Scientist: A lone tryptophan sits in a loop of our target, the VapC ribonuclease aq_1901 from Aquifex aeolicus.

The target sequence is: MKLLDTTVLLDFLSGEEEKVETIEQFFEELSQKGEKLFVPEEVIIELVYFLEHGYKWEREDIYEVVETILNDELFNVELKPFIREAIKLYSKRQGTFLDCLKSVKAKKMGIKEVVSFGRRFKKLGFKTVNPYEES

The starting minibinder, our first reference, is: DDDDEDEDESEEDEEDELEEKLERMLIVLTFMGRLLARAKPVVPVNIDEARRSGDKSEEEIEELEARYRARIEYSAEQFAAYLERFLEVLRKA

Predicted complex (target, then binder):
Amino acid sequence: MKLLDTTVLLDFLSGEEEKVETIEQFFEELSQKGEKLFVPEEVIIELVYFLEHGYKWEREDIYEVVETILNDELFNVELKPFIREAIKLYSKRQGTFLDCLKSVKAKKMGIKEVVSFGRRFKKLGFKTVNPYEES
Amino acid sequence: DDDDEDEDESEEDEEDELEEKLERMLIVLTFMGRLLARAKPVVPVNIDEARRSGDKSEEEIEELEARYRARIEYSAEQFAAYLERFLEVLRKA
């Protein structure tokens, strides 16, 4: 199993035809061997960030790309259930992808309160504890 | 969560935004299609290896195959739904 870097995914999505064909052939060879690619959560975080802020993609399109990766047998995605729930919340505009992922992880632990200076976690179902307002 | 609106856009800016949207959607369609094309109707090699190893029961192998098929079907349904959205946008152009 090999580690997959974010730049390869970005080139596969929007790279030049020669690069895309090369990457596709490499993925096909791995699939024929039954070998998988490890995709850390950091790679998904970077991918969402670059698609949204670098390429100005809409959340619906970013959602479809991430869902497609999650459903492909070639990719062994770290924390897949958490990422699947987080990208769904993100597509519904419940927060940034990072805030959605933090929320999913915290809820799995039974955490209901967030220490934050803002209110952006309210949509995600948390009670906000602002240190400046509580003292 | 500042939700400030952009200023009024010209008709030229609207045409450019629509064209950029169509190009982006085509990229997403192509990406989904490439990954679906690797989803072969033949059982994946790792399931064949699990069958040969004897480490898994017949029922466990059948479950792995069913999950694989369900993933392919779900991905195909998402592709079809996204294609319908693409066609709607294309009709506006």
């Amino acid at each position: 199993m090999k580690l997959l870097d974010t730049t390869v995914l970005l080139d596969f999505l929007s790279g030049e035809e020669e690069k895309v064909e090369t990457i596709e052939q490499f993925f096909e060879e791995l699939s024929q061997k039954g070998e998988k690619l490890f995709v850390p959560e950091e790679v998904i975080i970077e991918l969402v960030y670059f698609l949204e802020h670098g390429y100005k993609w809409e959340r619906e399109d970013i959602y479809e790309v991430v869902e497609t990766i999650l459903n492909d047998e070639l990719f062994n995605v770290e924390l897949k259930p958490f990422i699947r729930e987080a990208i769904k919340l993100y597509s519904k505009r419940q927060g940034t992808f990072l805030d959605c992922l933090k929320s999913v992880k915290a809820k799995k632990m039974g955490i209901k309160e967030v220490v934050s200076f803002g209110r952006r976690f309210k949509k995600l179902g948390f009670k906000t504890v602002n240190p400046y307002e509580e003292s | 969560d500042d939700d400030d609106e952009d200023e009024d856009e010209s008709e030229e800016d609207e045409e450019d935004e629509l064209e950029e949207k169509l190009e982006r959607m085509l990229i997403v369609l192509t990406f989904m299609g490439r990954l679906l094309a690797r989803a072969k109707p033949v059982v994946p090699v790792n399931i064949d290896e699990a069958r040969r190893s004897g480490d898994k029961s017949e029922e466990e192998i059948e479950e792995l195959e069913a999950r694989y098929r369900a993933r392919i079907e779900y991905s195909a349904e998402q592709f079809a739904a996204y294609l319908e959205r693409f066609l709607e946008v294309l009709r506006k152009a």

Colleague: Every structure and outcome we discuss is computed, and none has been confirmed by experiment.

Scientist: L35Y changes the binder's first helix. The starting design has no reliable placement on the target, so the leucine has no known partners. Is this variant worth pursuing?

Colleague: Yes, it's predicted to bind far better, and it becomes the reference. Y35 rests against the target's T68, N71 and D72 and hydrogen-bonds to the N71 backbone. A side chain with a polar tip probably suits this partly polar patch.

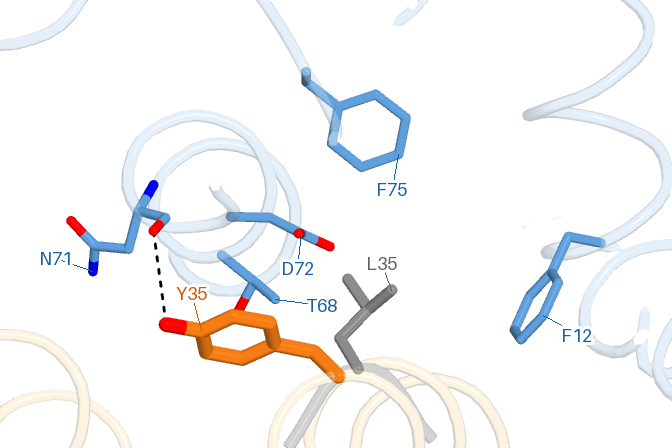
L35Y near target F12, T68, N71, D72 and F75, with the old side chain gray, the new one orange and target residues blue. Dashes in these pictures mark polar contacts in a single prediction; the text counts only contacts that most of the models share.

Scientist: In the same helix, R38 forms salt bridges with target E24 and D72 and lies against F27, E28 and S31. How does R38F fare against the reference?

Colleague: Far worse in the prediction, with no dependable pose. Phenylalanine offers a packing surface but no charge, which that acidic neighborhood seems to need.

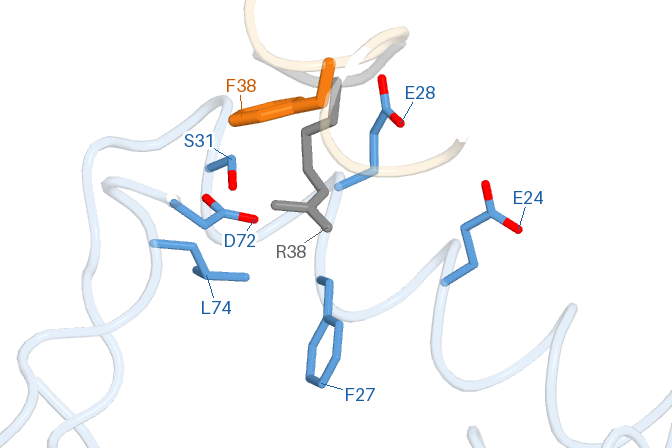
R38F near target E24, F27, E28, S31, D72 and L74.

Scientist: Should I prioritize Y35T, which replaces the tyrosine touching target T68, N71 and D72?

Colleague: There's no particular reason to, as predicted binding is about unchanged. Y35 stays. Threonine still touches T68 and D72 but loses N71, so neither the ring nor the backbone hydrogen bond looks essential.

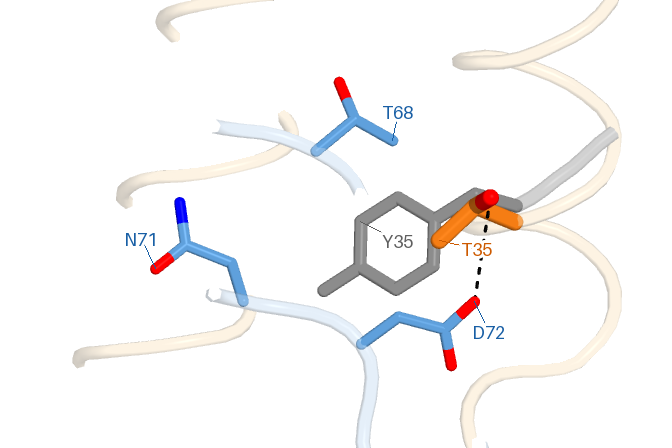
Y35T near target T68, N71 and D72.

Scientist: In the binder's second helix, R71 touches target N71 and forms a salt bridge with E73, while S75 hydrogen-bonds to N71. Would you keep or drop R71E with S75P?

Colleague: Drop it, because modelled binding suffers greatly. The new glutamate puts negative charge against target E73, and the proline touches N71 without the hydrogen bond. Binder M32 gains target E64, while R38 loses F27 and Y68 loses E73. Charge repulsion or a helix strained by proline could be responsible.

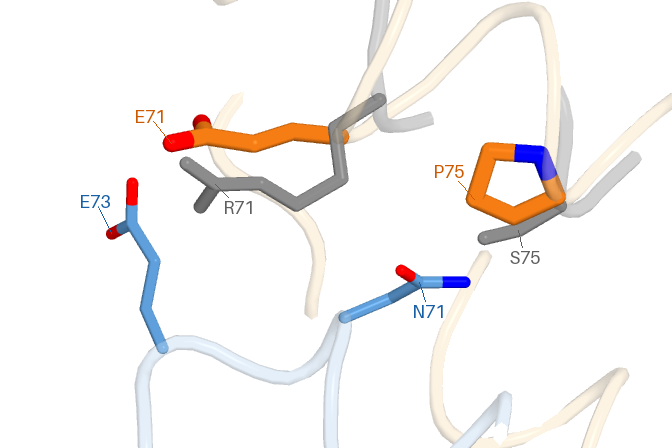
R71E and S75P near target N71 and E73.

Scientist: Is R38A, which trims away the arginine bridging target E24 and D72, likely to harm binding?

Colleague: Yes, the predicted harm is large, and the binder has no convincing placement. A small neutral residue fares as badly as a bulky one, which points to the arginine's charge and reach.

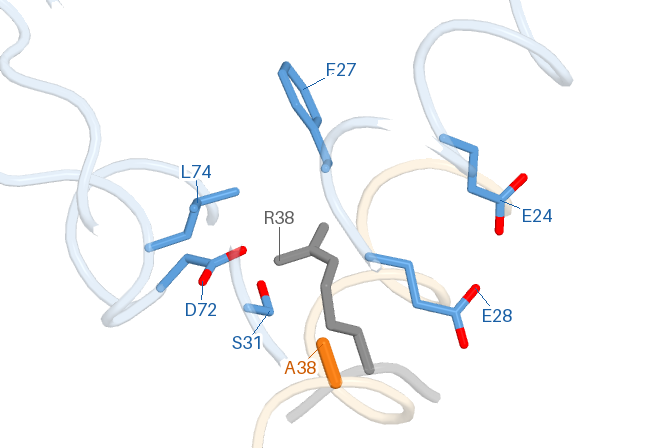
R38A near target E24, F27, E28, S31, D72 and L74.

Scientist: Binder Y35 sits on target T68, N71 and D72, and binder Y68 leans on E73. Is Y35L together with Y68K worth pursuing?

Colleague: No, it's expected to bind worse. Leucine touches target F12, T68, D72 and F75 but loses the hydrogen bond, and lysine only grazes E73. Binder M32, R38 and Y74 pick up target T68, L74 and N71, respectively. The pair doesn't tell us which change costs more.

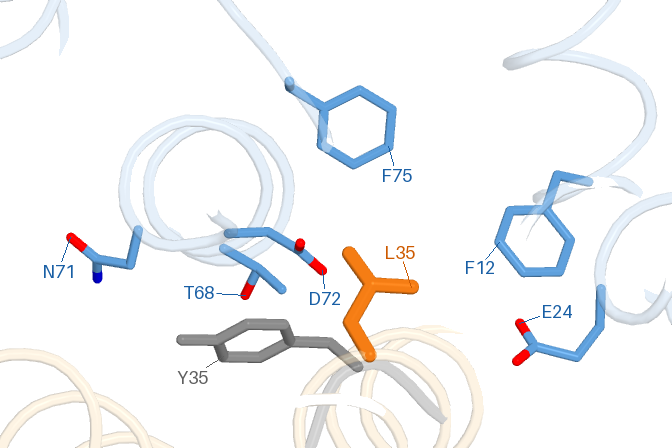
Y35L near target F12, E24, T68, N71, D72 and F75.

Scientist: Binder I27 nestles against target L13, G15 and that tryptophan, W57, and R71 pairs with E73. How does I27L with R71D compare?

Colleague: Its computed binding is far worse. Leucine retains only G15, aspartate makes no lasting contact, and binder F31 loses target L13. Looser hydrophobic packing and the lost charge pair may both contribute.

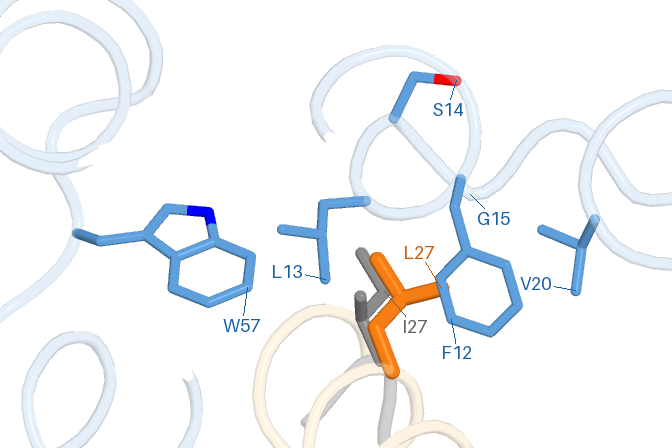
I27L near target F12, L13, S14, G15, V20 and W57.

Scientist: F31, in the binder's first helix, sits among target L9, F12, L13, V65, T68 and I69. Should I prioritize F31R?

Colleague: No, predicted binding falls steeply, and no trustworthy pose emerges. That pocket is largely hydrophobic, so arginine would probably have to bury its charge without a partner.

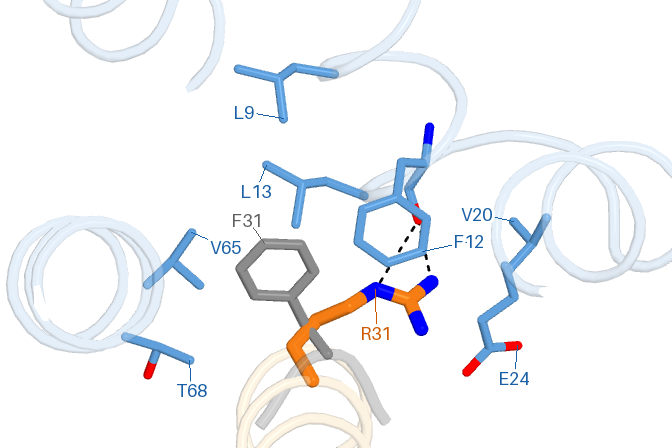
F31R near target L9, F12, L13, V20, E24, V65 and T68.

Scientist: Y35F removes the hydroxyl from the tyrosine that hydrogen-bonds to the backbone of target N71. Keep or drop?

Colleague: Drop it, since predicted binding suffers. The ring still touches T68, N71 and D72, but the hydrogen bond is gone. Threonine manages without that bond too, so my inference is that this spot prefers some polarity to a purely hydrophobic side chain.

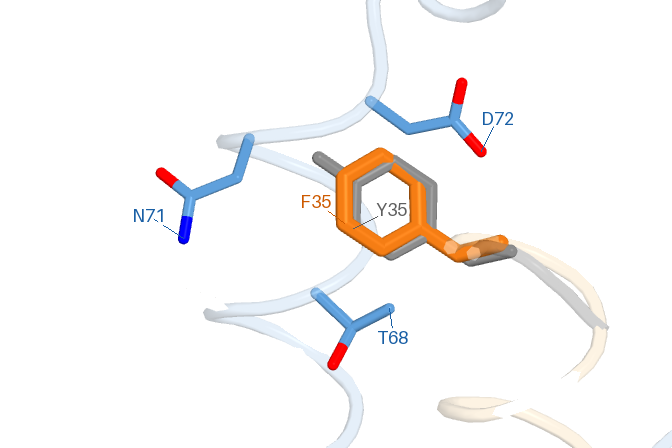
Y35F near target T68, N71 and D72.

Scientist: Binder F31 fills the hydrophobic pocket, and R34 touches target F12 and E24 and forms a salt bridge with E21. Is F31G with R34K likely to be harmful?

Colleague: Yes, very harmful by the prediction, which can't settle on a pose. Glycine would leave the pocket empty and may loosen the helix. That seems likelier to matter than swapping one positive residue for another, though the changes aren't separated.

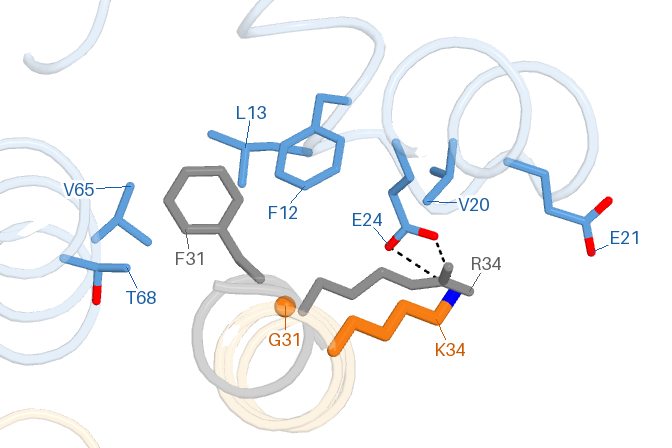
F31G and R34K near target F12, L13, V20, E21, E24, V65 and T68.

Scientist: R24, in the binder's first helix, touches target W57 and D61 and forms salt bridges with E58 and D61. Is R24V worth pursuing?

Colleague: Yes, it's predicted to bind better and becomes the reference. Valine keeps the packing against W57 and D61 without the salt bridges, and binder V42 now reaches target S31. A compact hydrophobic group may suit the tryptophan better, and exposed salt bridges often contribute little because water competes for the charges.

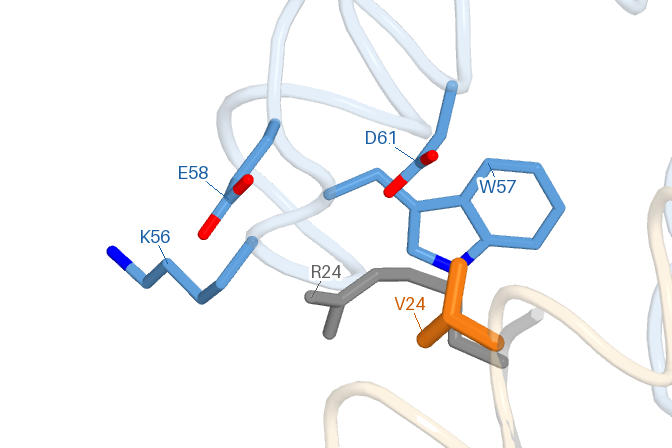
R24V near target K56, W57, E58 and D61.

Scientist: Binder K21 pairs with target E58, while R71 touches N71 and pairs with E73. How does K21E with R71F fare?

Colleague: Far worse as modelled, with no credible placement. Glutamate would face the like charge of E58, and phenylalanine can't form a salt bridge with E73. Either could explain it.

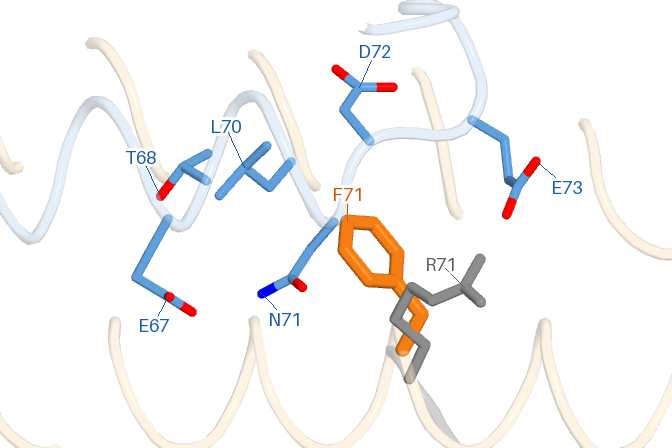
R71F near target E67, T68, L70, N71, D72 and E73, with the variant laid onto the earlier design's pose.

Scientist: Should I prioritize Y68K alone, replacing the binder tyrosine that leans on target E73?

Colleague: No, expected binding falls sharply. Lysine hardly reaches E73, and binder V42 loses target S31. Opposite charges don't guarantee a salt bridge, and the broad ring probably supplies packing that a flexible lysine can't.

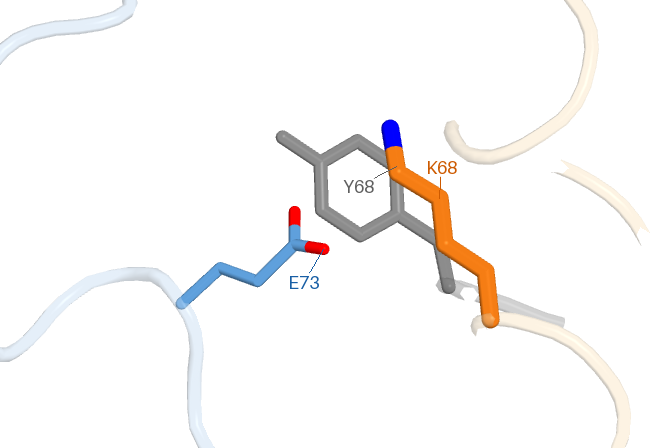
Y68K near target E73.

Scientist: Would you keep or drop R71K, at the binder arginine that touches target N71 and pairs with E73?

Colleague: Either way, predicted binding barely shifts, so the reference keeps R71. Lysine preserves the packing and the salt bridge, though it comes near the positive target K80. A long, positive side chain seems sufficient here.

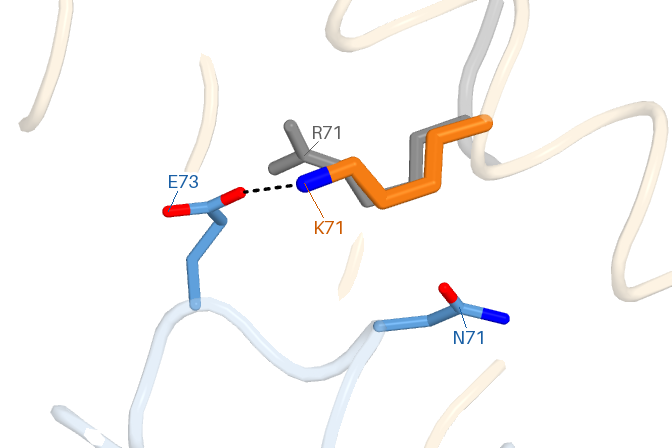
R71K near target N71 and E73.

Scientist: At the end of the binder's first helix, V42 touches target S31, and V45 just brushes S31, Q32, K33 and G34. Is V42A with V45I likely to be harmful?

Colleague: No, it's predicted to be beneficial, and both changes enter the reference. Alanine has no persistent contact, while isoleucine settles against Q32. Binder T30 gains target F12 and F31 gains contact with L9, while R34 loses F12. The helix may seat itself a little differently, but neither change can take the credit alone.

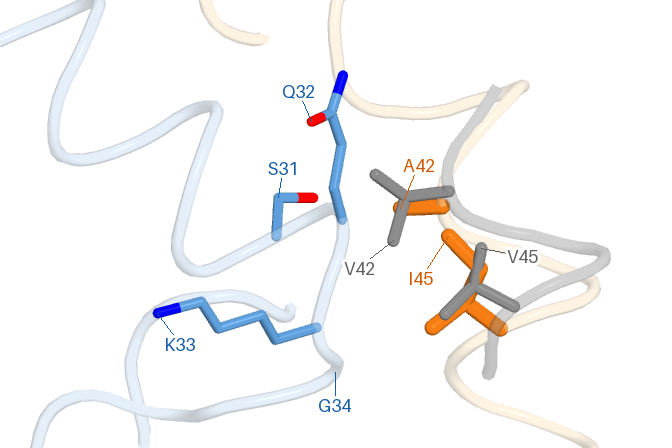
V45I and V42A near target S31, Q32, K33 and G34.

Scientist: Binder Y68 still rests on target E73 in this reference. Is Y68K worth pursuing here?

Colleague: No, it's predicted to bind far worse, this time without a reliable pose. Seeing the loss in another background strengthens the inference that the ring helps hold the binder in place.

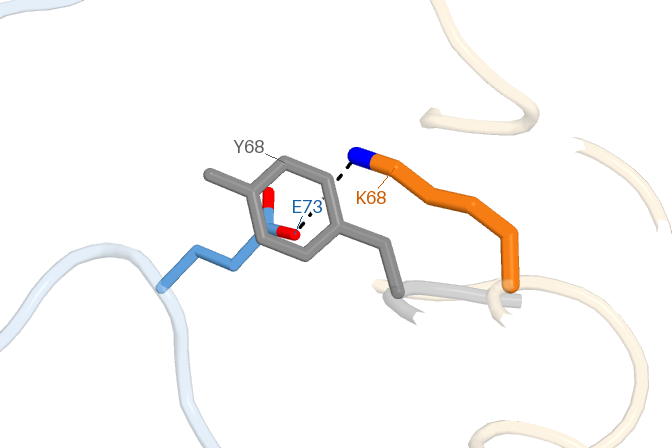
Y68K near target E73.

Scientist: Q78, in the binder's second helix, only skims target E64. How does Q78Y compare with the reference?

Colleague: It fares worse in the prediction. Tyrosine also scarcely meets E64, and binder R34 regains target F12. These contacts don't explain the decline.

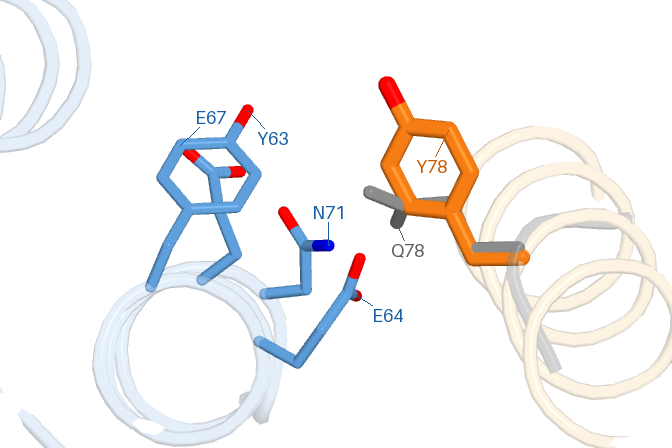
Q78Y near target Y63, E64, E67 and N71.

Scientist: V28, in the binder's first helix, fits against target W57 and V65. Should I prioritize V28W?

Colleague: No, computed binding drops a long way, and the placement becomes uncertain. The space that accommodates valine is probably too tight for tryptophan.

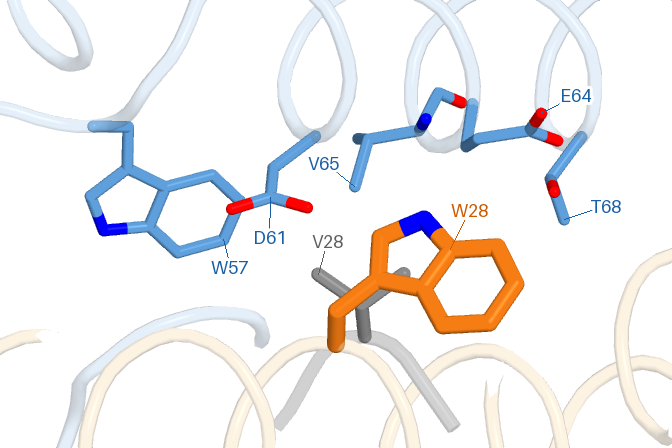
V28W near target W57, D61, E64, V65 and T68.

Scientist: Which design comes out best overall?

Colleague: The one carrying R24V, L35Y, V42A and V45I. It has a confidently modelled interface and is predicted to bind far better than the start.

Its sequence is: DDDDEDEDESEEDEEDELEEKLEVMLIVLTFMGRYLARAKPAVPINIDEARRSGDKSEEEIEELEARYRARIEYSAEQFAAYLERFLEVLRKA

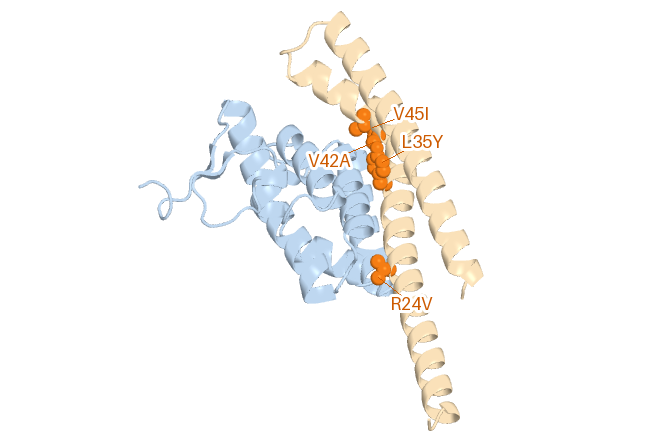
The whole final complex, with the target pale blue, the binder pale orange and side chains that differ from the start as orange spheres.

Scientist: So what does this target want from a binder?

Colleague: The predictions favor a hydrophobic core along the binder's first helix. F31 fills the pocket around target L9, F12 and L13, while compact V24, I27 and V28 gather around W57. At the edge, binder position 35 favors tyrosine or threonine, and the A42 and I45 pair does well at the helix end.

Around that core, they favor positive side chains facing the target's acids, especially R38 between E24 and D72. Binder K21 also pairs with target E58 and D61, and R85 with E64, though neither is tested alone. In the second helix, position 68 favors tyrosine over lysine against target E73. Position 71 accepts arginine or lysine, although R71 touches target N71 without the E73 salt bridge in the final model.

The predictions argue against putting charge in the F31 pocket or emptying it, crowding position 28, neutralizing R38, or using a purely hydrophobic residue at 35. Acids at 21 or 71 and proline at 75 look risky too, though that evidence comes only from combined changes.